The target is an SRPBCC family protein from Kribbella.

Target sequence: MNDYGVTGASTEVQVVLRVSVEQVWAGITAVDRYGEWSPECYYGAWLDDDRLVAGARFEARNRFADGFETYVTCVVTVADELTRFGWDVYGDEDEPFAHWEYDLRSQGSQTVVHQTFTHGPGDSGLRAGVRNHPADAAQVIQGRLDQLAGNMRKTLTAMESALLPG

Starting minibinder sequence: SNAEEAERYFREALALAERVADGLPQDDAGALYFTFFMAVDALKAGDDERAERYLAFFKSLGPTPEQRAELERLMEGMKEAIRQ

Modelled complex:
């Protein structure tokens, strides 16, 4: 099947947050708080007691503009304390449809946050949208990637606000 | 043909979306493009309720009243062409 370049499609953001790397680490690993900050995620919960290790699972629920919801299982791929936190996202298939990763660097009392999204081989709303608009596939893909980049910046800004002192 | 007519409405509506995007903050333009394509997808699937939700989101991103009226006319023309 022609996937028009959906598999491997990626985007990223880099921001400097006015909080310490310890605070950012606490925020990005608090998956149960993602719903407070994300434009699309409204619920998250760890599924395993042994968190913050490769293989640990959490679930997430998202709601989109049309009211459609997704329920996903996420599997941590890397959790290098204060440095890297990443996970694969699974829908109903064996293949993940997304990979997310945070890469952190301490910069004095601030933190440089680099966040990447990469679309996996699994099925998704984006893949369906591309199938429905094959002549405009590149624009559909880029539109979603740009939306996700905006969502990432909004999430990081909201998280920063929650982490900053009163 | 109906397909050719629907395509003409689609292309005019996309050009309008591009003009709206030119007036938006950096991150909102991507949301506008994706929302537009999803609204068209919903119309082609006959899912008017989903299409209306996407269009409502599109309108919340800041088109002028004139741009909203033009978009509504173009999307209605597309819907009629698809269903004839």
């Amino acid at each position: 099947m022609n996937d028009y370049g959906v598999t491997g499609a990626s985007t990223e953001v880099q921001v400097v947050l006015r909080v310490s790397v310890e605070q950012v680490w606490a925020g990005i690993t608090a998956v149960d708080r993602y719903g407070e900050w994300s434009p699309e995620c409204y619920y998250g919960a760890w599924l395993d007691d042994d968190r913050l290790v490769a293989g640990a699972r959490f679930e997430a629920r998202n709601r989109f503009a049309d009211g459609f919801e997704t329920y996903v299982t996420c599997v941590v791929t890397v959790a290098d304390e204060l440095t890297r936190f990443g996970w694969d996202v699974y829908g109903d298939e064996d293949e993940p449809f997304a990979h997310w990763e945070y890469d952190l660097r301490s910069q004095g009392s601030q933190t440089v946050v680099h966040q990447t999204f990469t679309h996996g081989p699994g099925d998704s709303g984006l893949r369906a949208g591309v199938r429905n608009h094959p002549a405009d596939a590149a624009q559909v893909i880029q539109g979603r990637l740009d939306q996700l980049a905006g969502n990432m910046r909004k999430t990081l800004t909201a998280m920063e606000s929650a982490l900053l002192p009163g | 043909s109906n397909a050719e007519e629907a395509e003409r409405y689609f292309r005019e509506a996309l050009a309008l979306a591009e003009r709206v995007a030119d007036g938006l903050p950096q991150d909102d333009a991507g949301a506008l493009y994706f929302t537009f394509f999803m609204a068209v997808d919903a119309l082609k699937a006959g899912d008017d309720e989903r299409a209306e939700r996407y269009l409502a989101f599109f309108k919340s991103l800041g088109p002028t009243p004139e741009q909203r009226a033009e978009l509504e006319r173009l999307m209605e023309g597309m819907k009629e062409a698809i269903r004839q």

All the complexes described here are computer models, so every binding outcome is a prediction and not a measurement.

What does Q26P do to the binder's second helix? Q26 only grazes the target's R153. With proline there, the modelled interaction is about as strong as before. P26 makes no lasting contact with the target, and the glutamine probably had little to lose in this design. The starting design remains the parent sequence, the best so far and the base for the next edit.

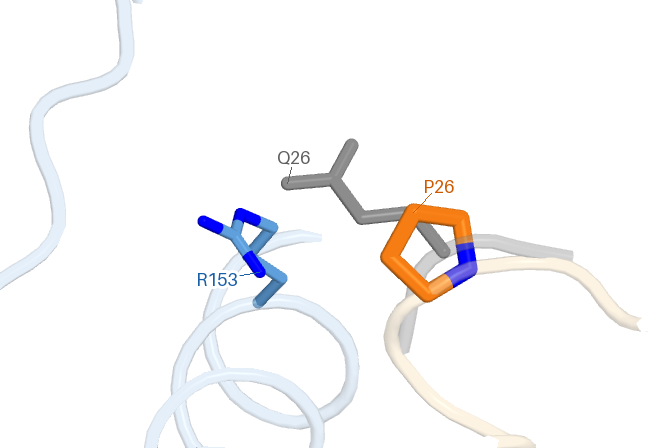
Q26P beside the target's R153, with the old side chain in gray, the new one in orange and target residues in blue. These views use one predicted model apiece and draw its polar contacts as dashes; a bond that most other predictions lack is treated as absent in the text.

How does F37W fare? The binder's F37, in the middle of the second helix, lies against the target's H133, D136, Q139 and V140 and makes a backbone hydrogen bond to H133. The edit is computed to be strongly unfavorable. Tryptophan loses Q139 and the hydrogen bond, and the binder's F34 comes away from the target's V140. The double ring may be too bulky to sit here without disturbing its neighbors.

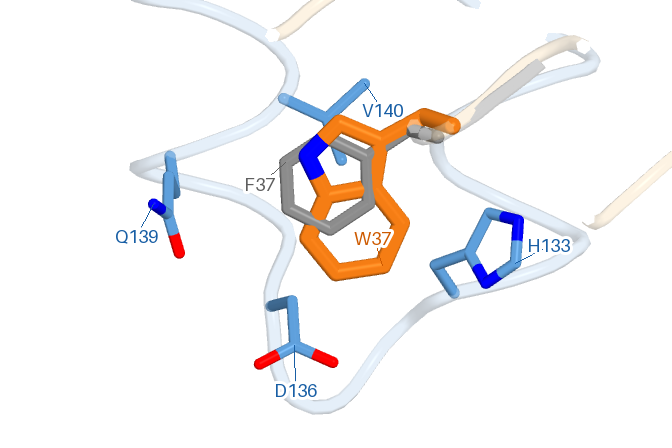
F37W with the target's H133, D136, Q139 and V140.

What about F37L, which offers those four target residues a smaller, branched side chain in place of the ring? The modelled interaction gets much weaker. Leucine reaches only H133 and V140, and new hydrogen bonds elsewhere do not make up the difference. Being hydrophobic is apparently not enough, and the flat shape of the ring seems to matter.

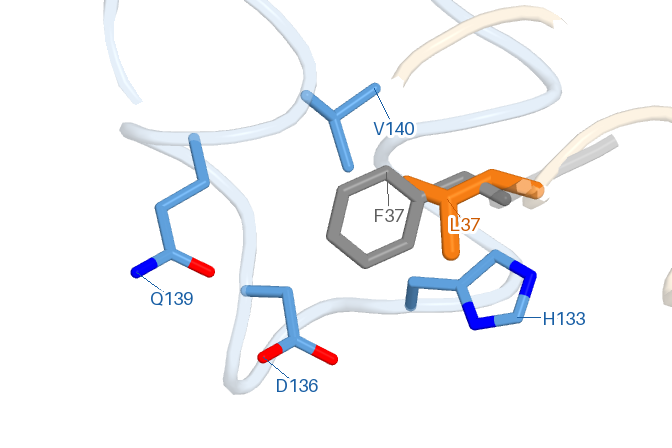
F37L with the target's H133, D136, Q139 and V140.

And F37R, which brings a positive charge to where the ring meets the target's acidic D136? This is computed to be highly unfavorable. The binder can no longer be placed reliably on the target, so there are no contacts to interpret. A flexible, charged chain is probably a poor substitute for a ring resting on V140 and H133. The parent sequence keeps F37.

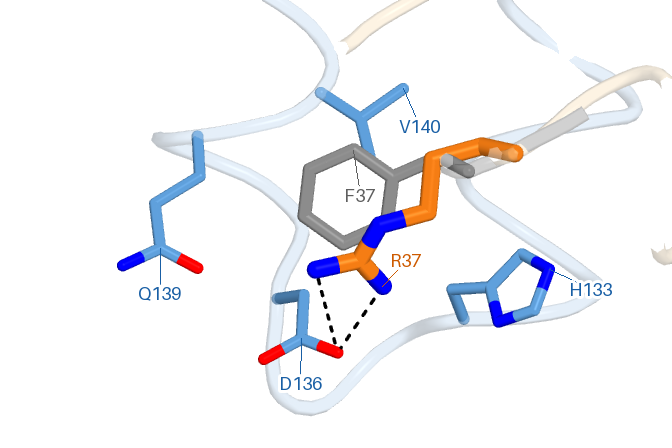
F37R with the target's H133, D136, Q139 and V140.

What happens one helical turn away with F34Y? The binder's F34 rests on the target's V140 and R144. Here the modelled interaction gets stronger. Tyrosine holds both contacts and adds G143, while elsewhere the binder's Q26 meets the target's D146 and its D41 gains a hydrogen bond to H133. The likely benefit is a slightly longer reach with the same ring. Y34 joins the parent sequence.

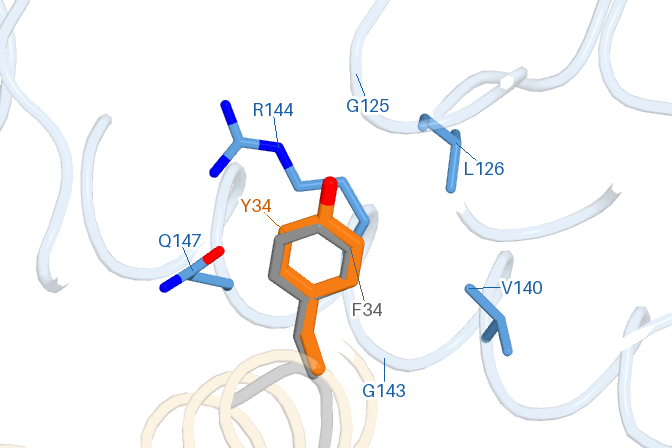
F34Y with the target's L126, V140, G143 and R144 among the residues drawn.

Does side-chain length matter in D27E? Near the start of the second helix, the binder's D27 touches the target's G150 and forms a salt bridge with R153. The edit is computed to be favorable. Glutamate keeps both and also lies along D146 and A149, so its extra carbon seems to let it cover more of the target helix while still pairing with the arginine. The binder's Y34 now touches the target's L126 too, and hydrogen bonds to its backbone. E27 is carried forward.

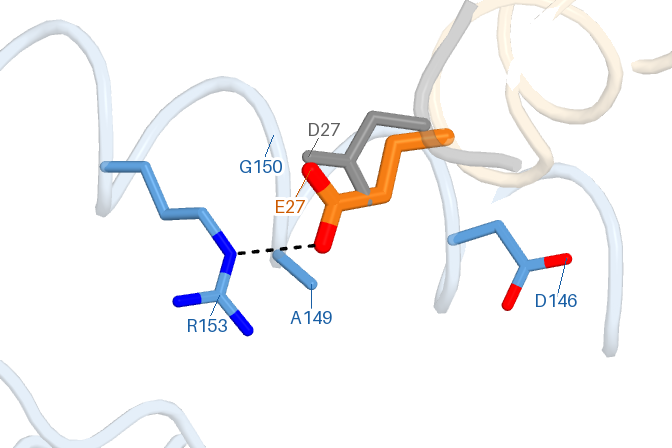
D27E with the target's D146, A149, G150 and R153.

What does R53K change on the binder's third helix? R53 leans on the target's D66 and G67. The modelled interaction stays essentially level. Lysine lets go of G67 but stays with D66, which suggests that either long, positive side chain serves beside this acidic loop. The parent sequence keeps its arginine.

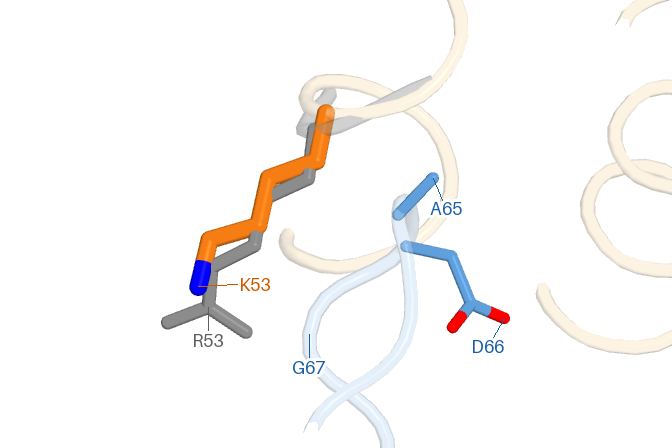
R53K with the target's A65, D66 and G67.

How does the second helix take M38S? The binder's M38 has only glancing contact with the target's D66, G125 and G129. The edit is computed to be neutral. Serine brushes D66 alone, and since so much side chain can go at no clear cost, the methionine probably carries little of the interface. The edit is not kept.

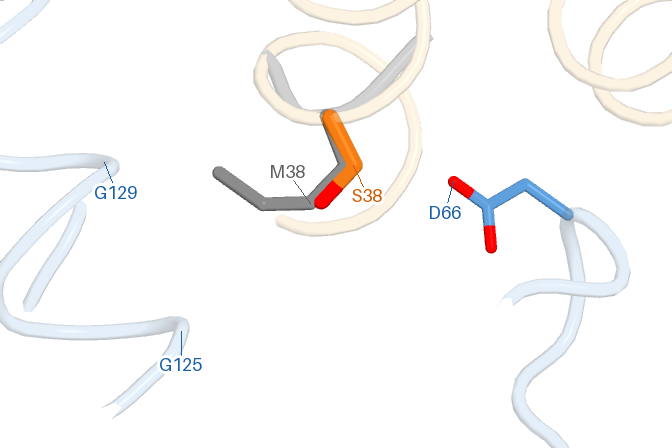
M38S with the target's D66, G125 and G129.

What follows from Y34E? The binder's tyrosine contacts the target's L126, V140 and R144 and hydrogen bonds to the L126 backbone. The modelled interaction gets far weaker, and no trustworthy arrangement of the two proteins emerges. Glutamate could in principle pair with R144, but it removes the ring and puts a charge beside hydrophobic L126 and V140, which is the likely problem. Y34 stays.

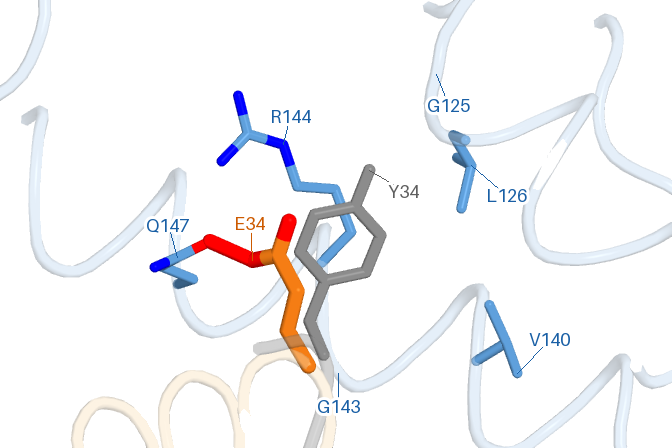
Y34E with the target's L126, V140, G143 and R144 among the residues drawn.

How does Q26E play out? In the current parent sequence, Q26 rests against the target's D146 and hydrogen bonds to it. The edit is computed to be very unfavorable. Glutamate has nearly the same shape, but it replaces a hydrogen bond donor with a negative charge close to the negative D146. Proline was tolerated here in the starting design, so repulsion is a likelier cause than the lost bond alone. The edit is dropped.

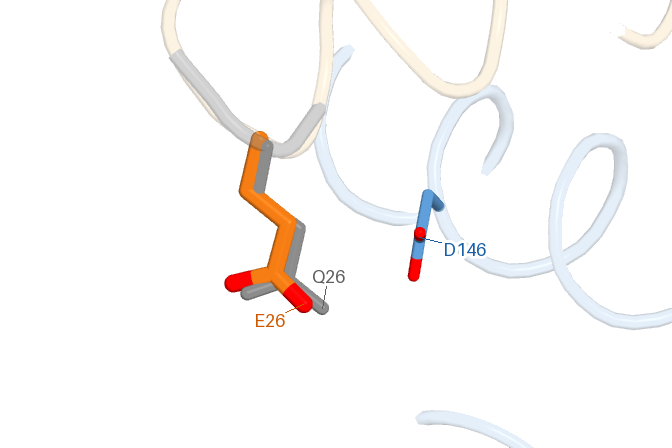
Q26E with the target's D146.

What is the effect of V40F, toward the far end of the second helix? The binder's V40 sits against the target's H133. The modelled interaction hardly moves. Despite its size, phenylalanine only skims the histidine, while contacts around the binder's E27 are reshuffled. There seems to be room for a ring here but little for it to grip, and the parent sequence keeps valine.

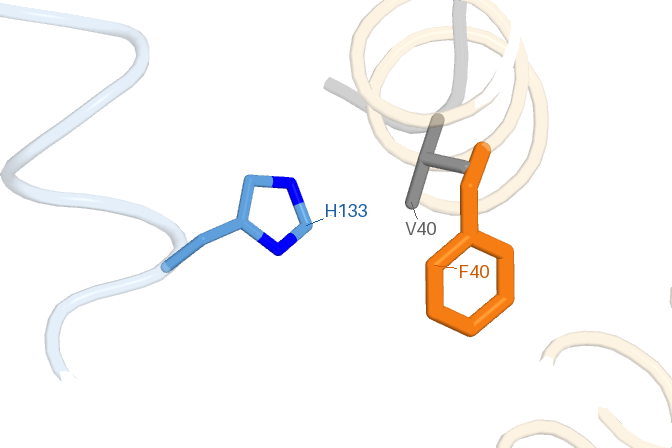
V40F with the target's H133.

Where does F37Y lead? The binder's F37 still meets the target's H133, D136, Q139 and V140, with its backbone hydrogen bond to H133. The computed result is a tie. Tyrosine preserves all of this and adds a hydrogen bond to Q139, though the binder's Y34 loses hold of the target's L126. Alongside the tryptophan, leucine and arginine trials, this points to a single six-membered ring as the shape that fits. F37 stays in the parent sequence.

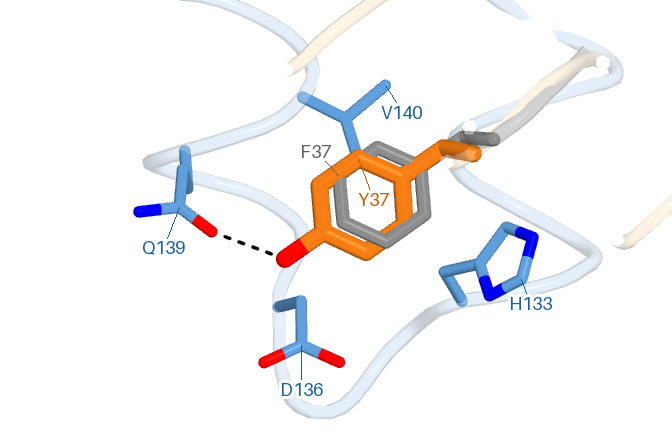
F37Y with the target's H133, D136, Q139 and V140.

What comes of E27Q, which keeps the length and removes the charge? The binder's E27 runs along the target's D146, A149 and G150 and pairs with R153. The modelled interaction gets weaker. Glutamine touches only G150, and the salt bridge is gone. Attraction to R153 is probably what holds the longer side chain against the helix, and glutamate is retained.

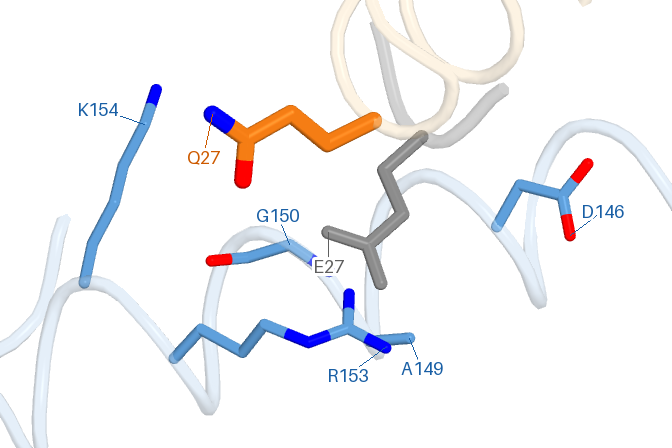
E27Q with the target's D146, A149, G150, R153 and K154.

What about A31R, one turn along the same helix? The binder's small A31 tucks against the target's Q147. This edit is computed to be unfavorable. Arginine keeps that contact and hydrogen bonds to N151, but it brings a positive charge close to the target's K154, and the binder's Y34 parts from L126. Repulsion and crowding plausibly outweigh the new bond, so alanine remains.

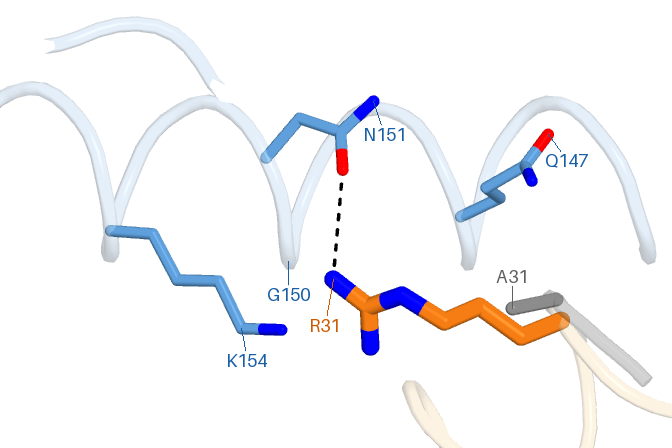
A31R with the target's Q147, G150, N151 and K154.

How does E27R go, reversing the charge on the binder residue that pairs with the target's R153 and lies along D146, A149 and G150? The modelled interaction weakens sharply. Arginine shifts toward Q147, N151 and K154, gaining a hydrogen bond to N151 but losing the salt bridge and sitting near the lysine's like charge. With acidic ahead of neutral, and neutral ahead of basic, position 27 appears to answer to this positive patch. E27 stays.

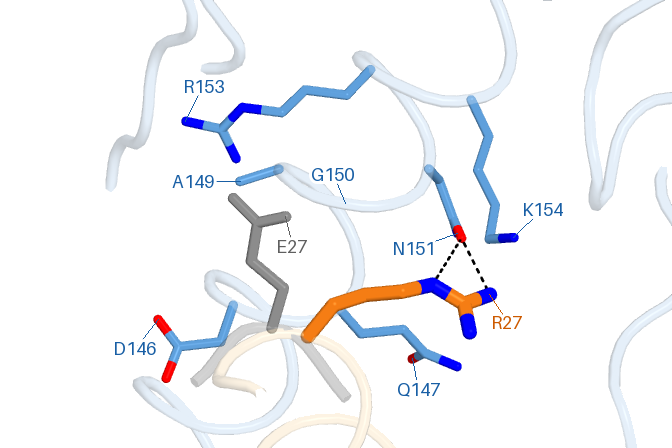
E27R with the target's D146, Q147, N151, R153 and K154 among the residues drawn.

What does G30L do? The binder's G30, in the second helix, faces the target's G143, D146 and Q147 with only the lightest contact. The edit is computed to be severely unfavorable, and the model finds no dependable placement for the binder. One reading is that the helices pass so closely here that a leucine has nowhere to go. Light contact, then, need not mean spare room. The parent sequence keeps glycine.

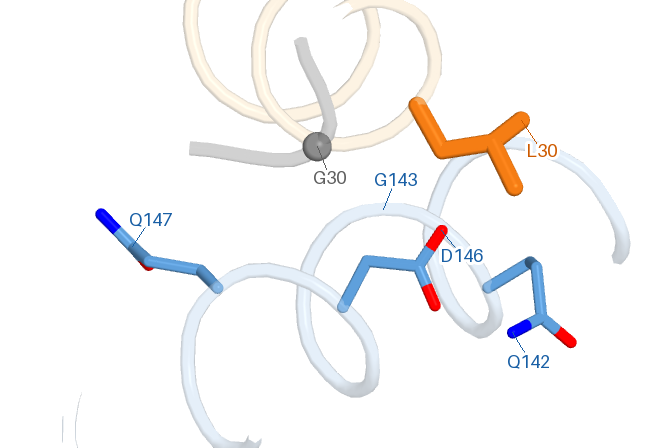
G30L with the target's Q142, G143, D146 and Q147.

How does Y34H compare, putting a smaller, more polar ring where the binder's tyrosine meets the target's L126, V140 and R144? The modelled interaction gets weaker. Histidine touches R144 and Q147 but neither hydrophobic residue, and the binder's F37 loses its backbone hydrogen bond to the target's H133. Position 34 seems to need a ring large and hydrophobic enough to cover V140, so tyrosine is kept.

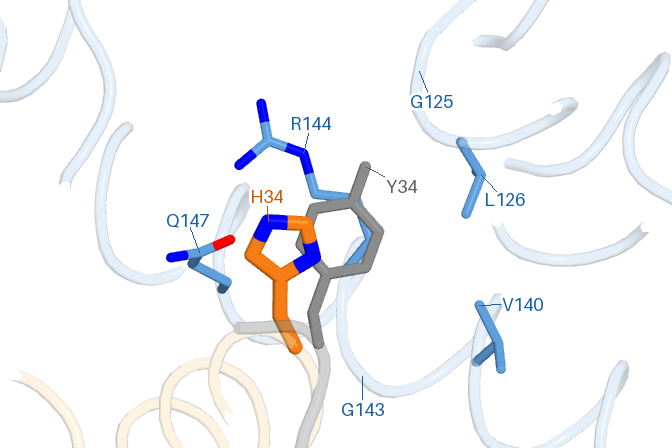
Y34H with the target's L126, V140, R144 and Q147 among the residues drawn.

What happens next door with Y33I? The binder's Y33 lies against the target's Q139. The edit is computed to be favorable. Isoleucine keeps that contact, and the binder's E18, on the first helix, gains a hydrogen bond to Q139. The binder's R53 and Y54 also hydrogen bond to the target's D66, while Y34 loses its bond to the L126 backbone. A more compact side chain may let the helices settle better, but these bonds also come and go in other trials and do not fully explain the gain. I33 enters the parent sequence.

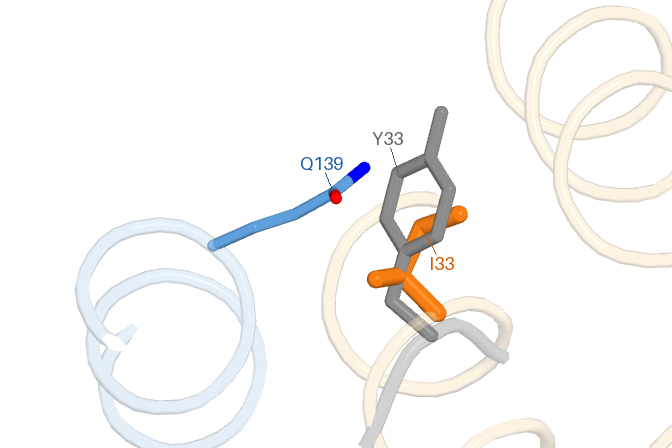
Y33I with the target's Q139.

The best design overall combines D27E, Y33I and F34Y. Its modelled interaction is much stronger than that of the starting design, and its interface is predicted with confidence.

Final sequence: SNAEEAERYFREALALAERVADGLPQEDAGALIYTFFMAVDALKAGDDERAERYLAFFKSLGPTPEQRAELERLMEGMKEAIRQ

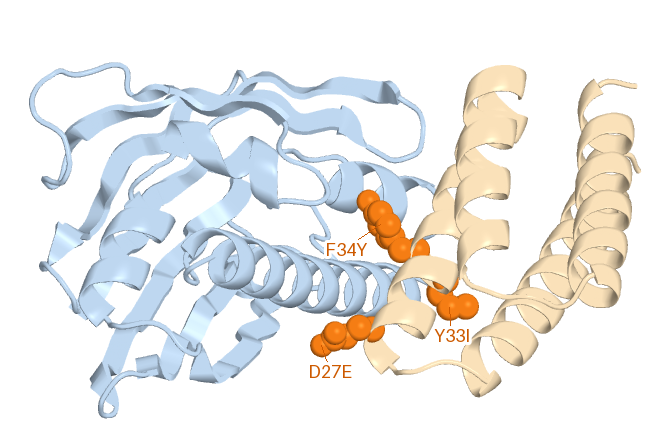
The final complex, with the target in pale blue, the binder in pale orange and the side chains that differ from the start as orange spheres.

The predictions favor a binder whose second helix presents two six-membered aromatic rings to this target. Position 37 takes phenylalanine or tyrosine against the target's H133, D136, Q139 and V140, while tryptophan, leucine and arginine all cost heavily. Position 34 does best with tyrosine against L126, V140, G143 and R144, and poorly with histidine or glutamate. Beside it, isoleucine is preferred to tyrosine at position 33.

Near the start of that helix, the predictions favor carefully placed charge and small side chains. Glutamate at binder position 27 pairs with the target's R153, glutamine at 26 suits D146, and glycine at 30 and alanine at 31 allow a close approach. The things to avoid are an acid at 26, a bulky residue at 30, and arginine at 27 or 31 near the target's K154.

Binder positions 38, 40 and 53 tolerate the substitutions tried. The remaining contacts, such as the binder's R11 with the target's D136, D41 with N132 and H133, and R50 and Y54 with D66, support the modelled interface, but no trial tests their individual worth.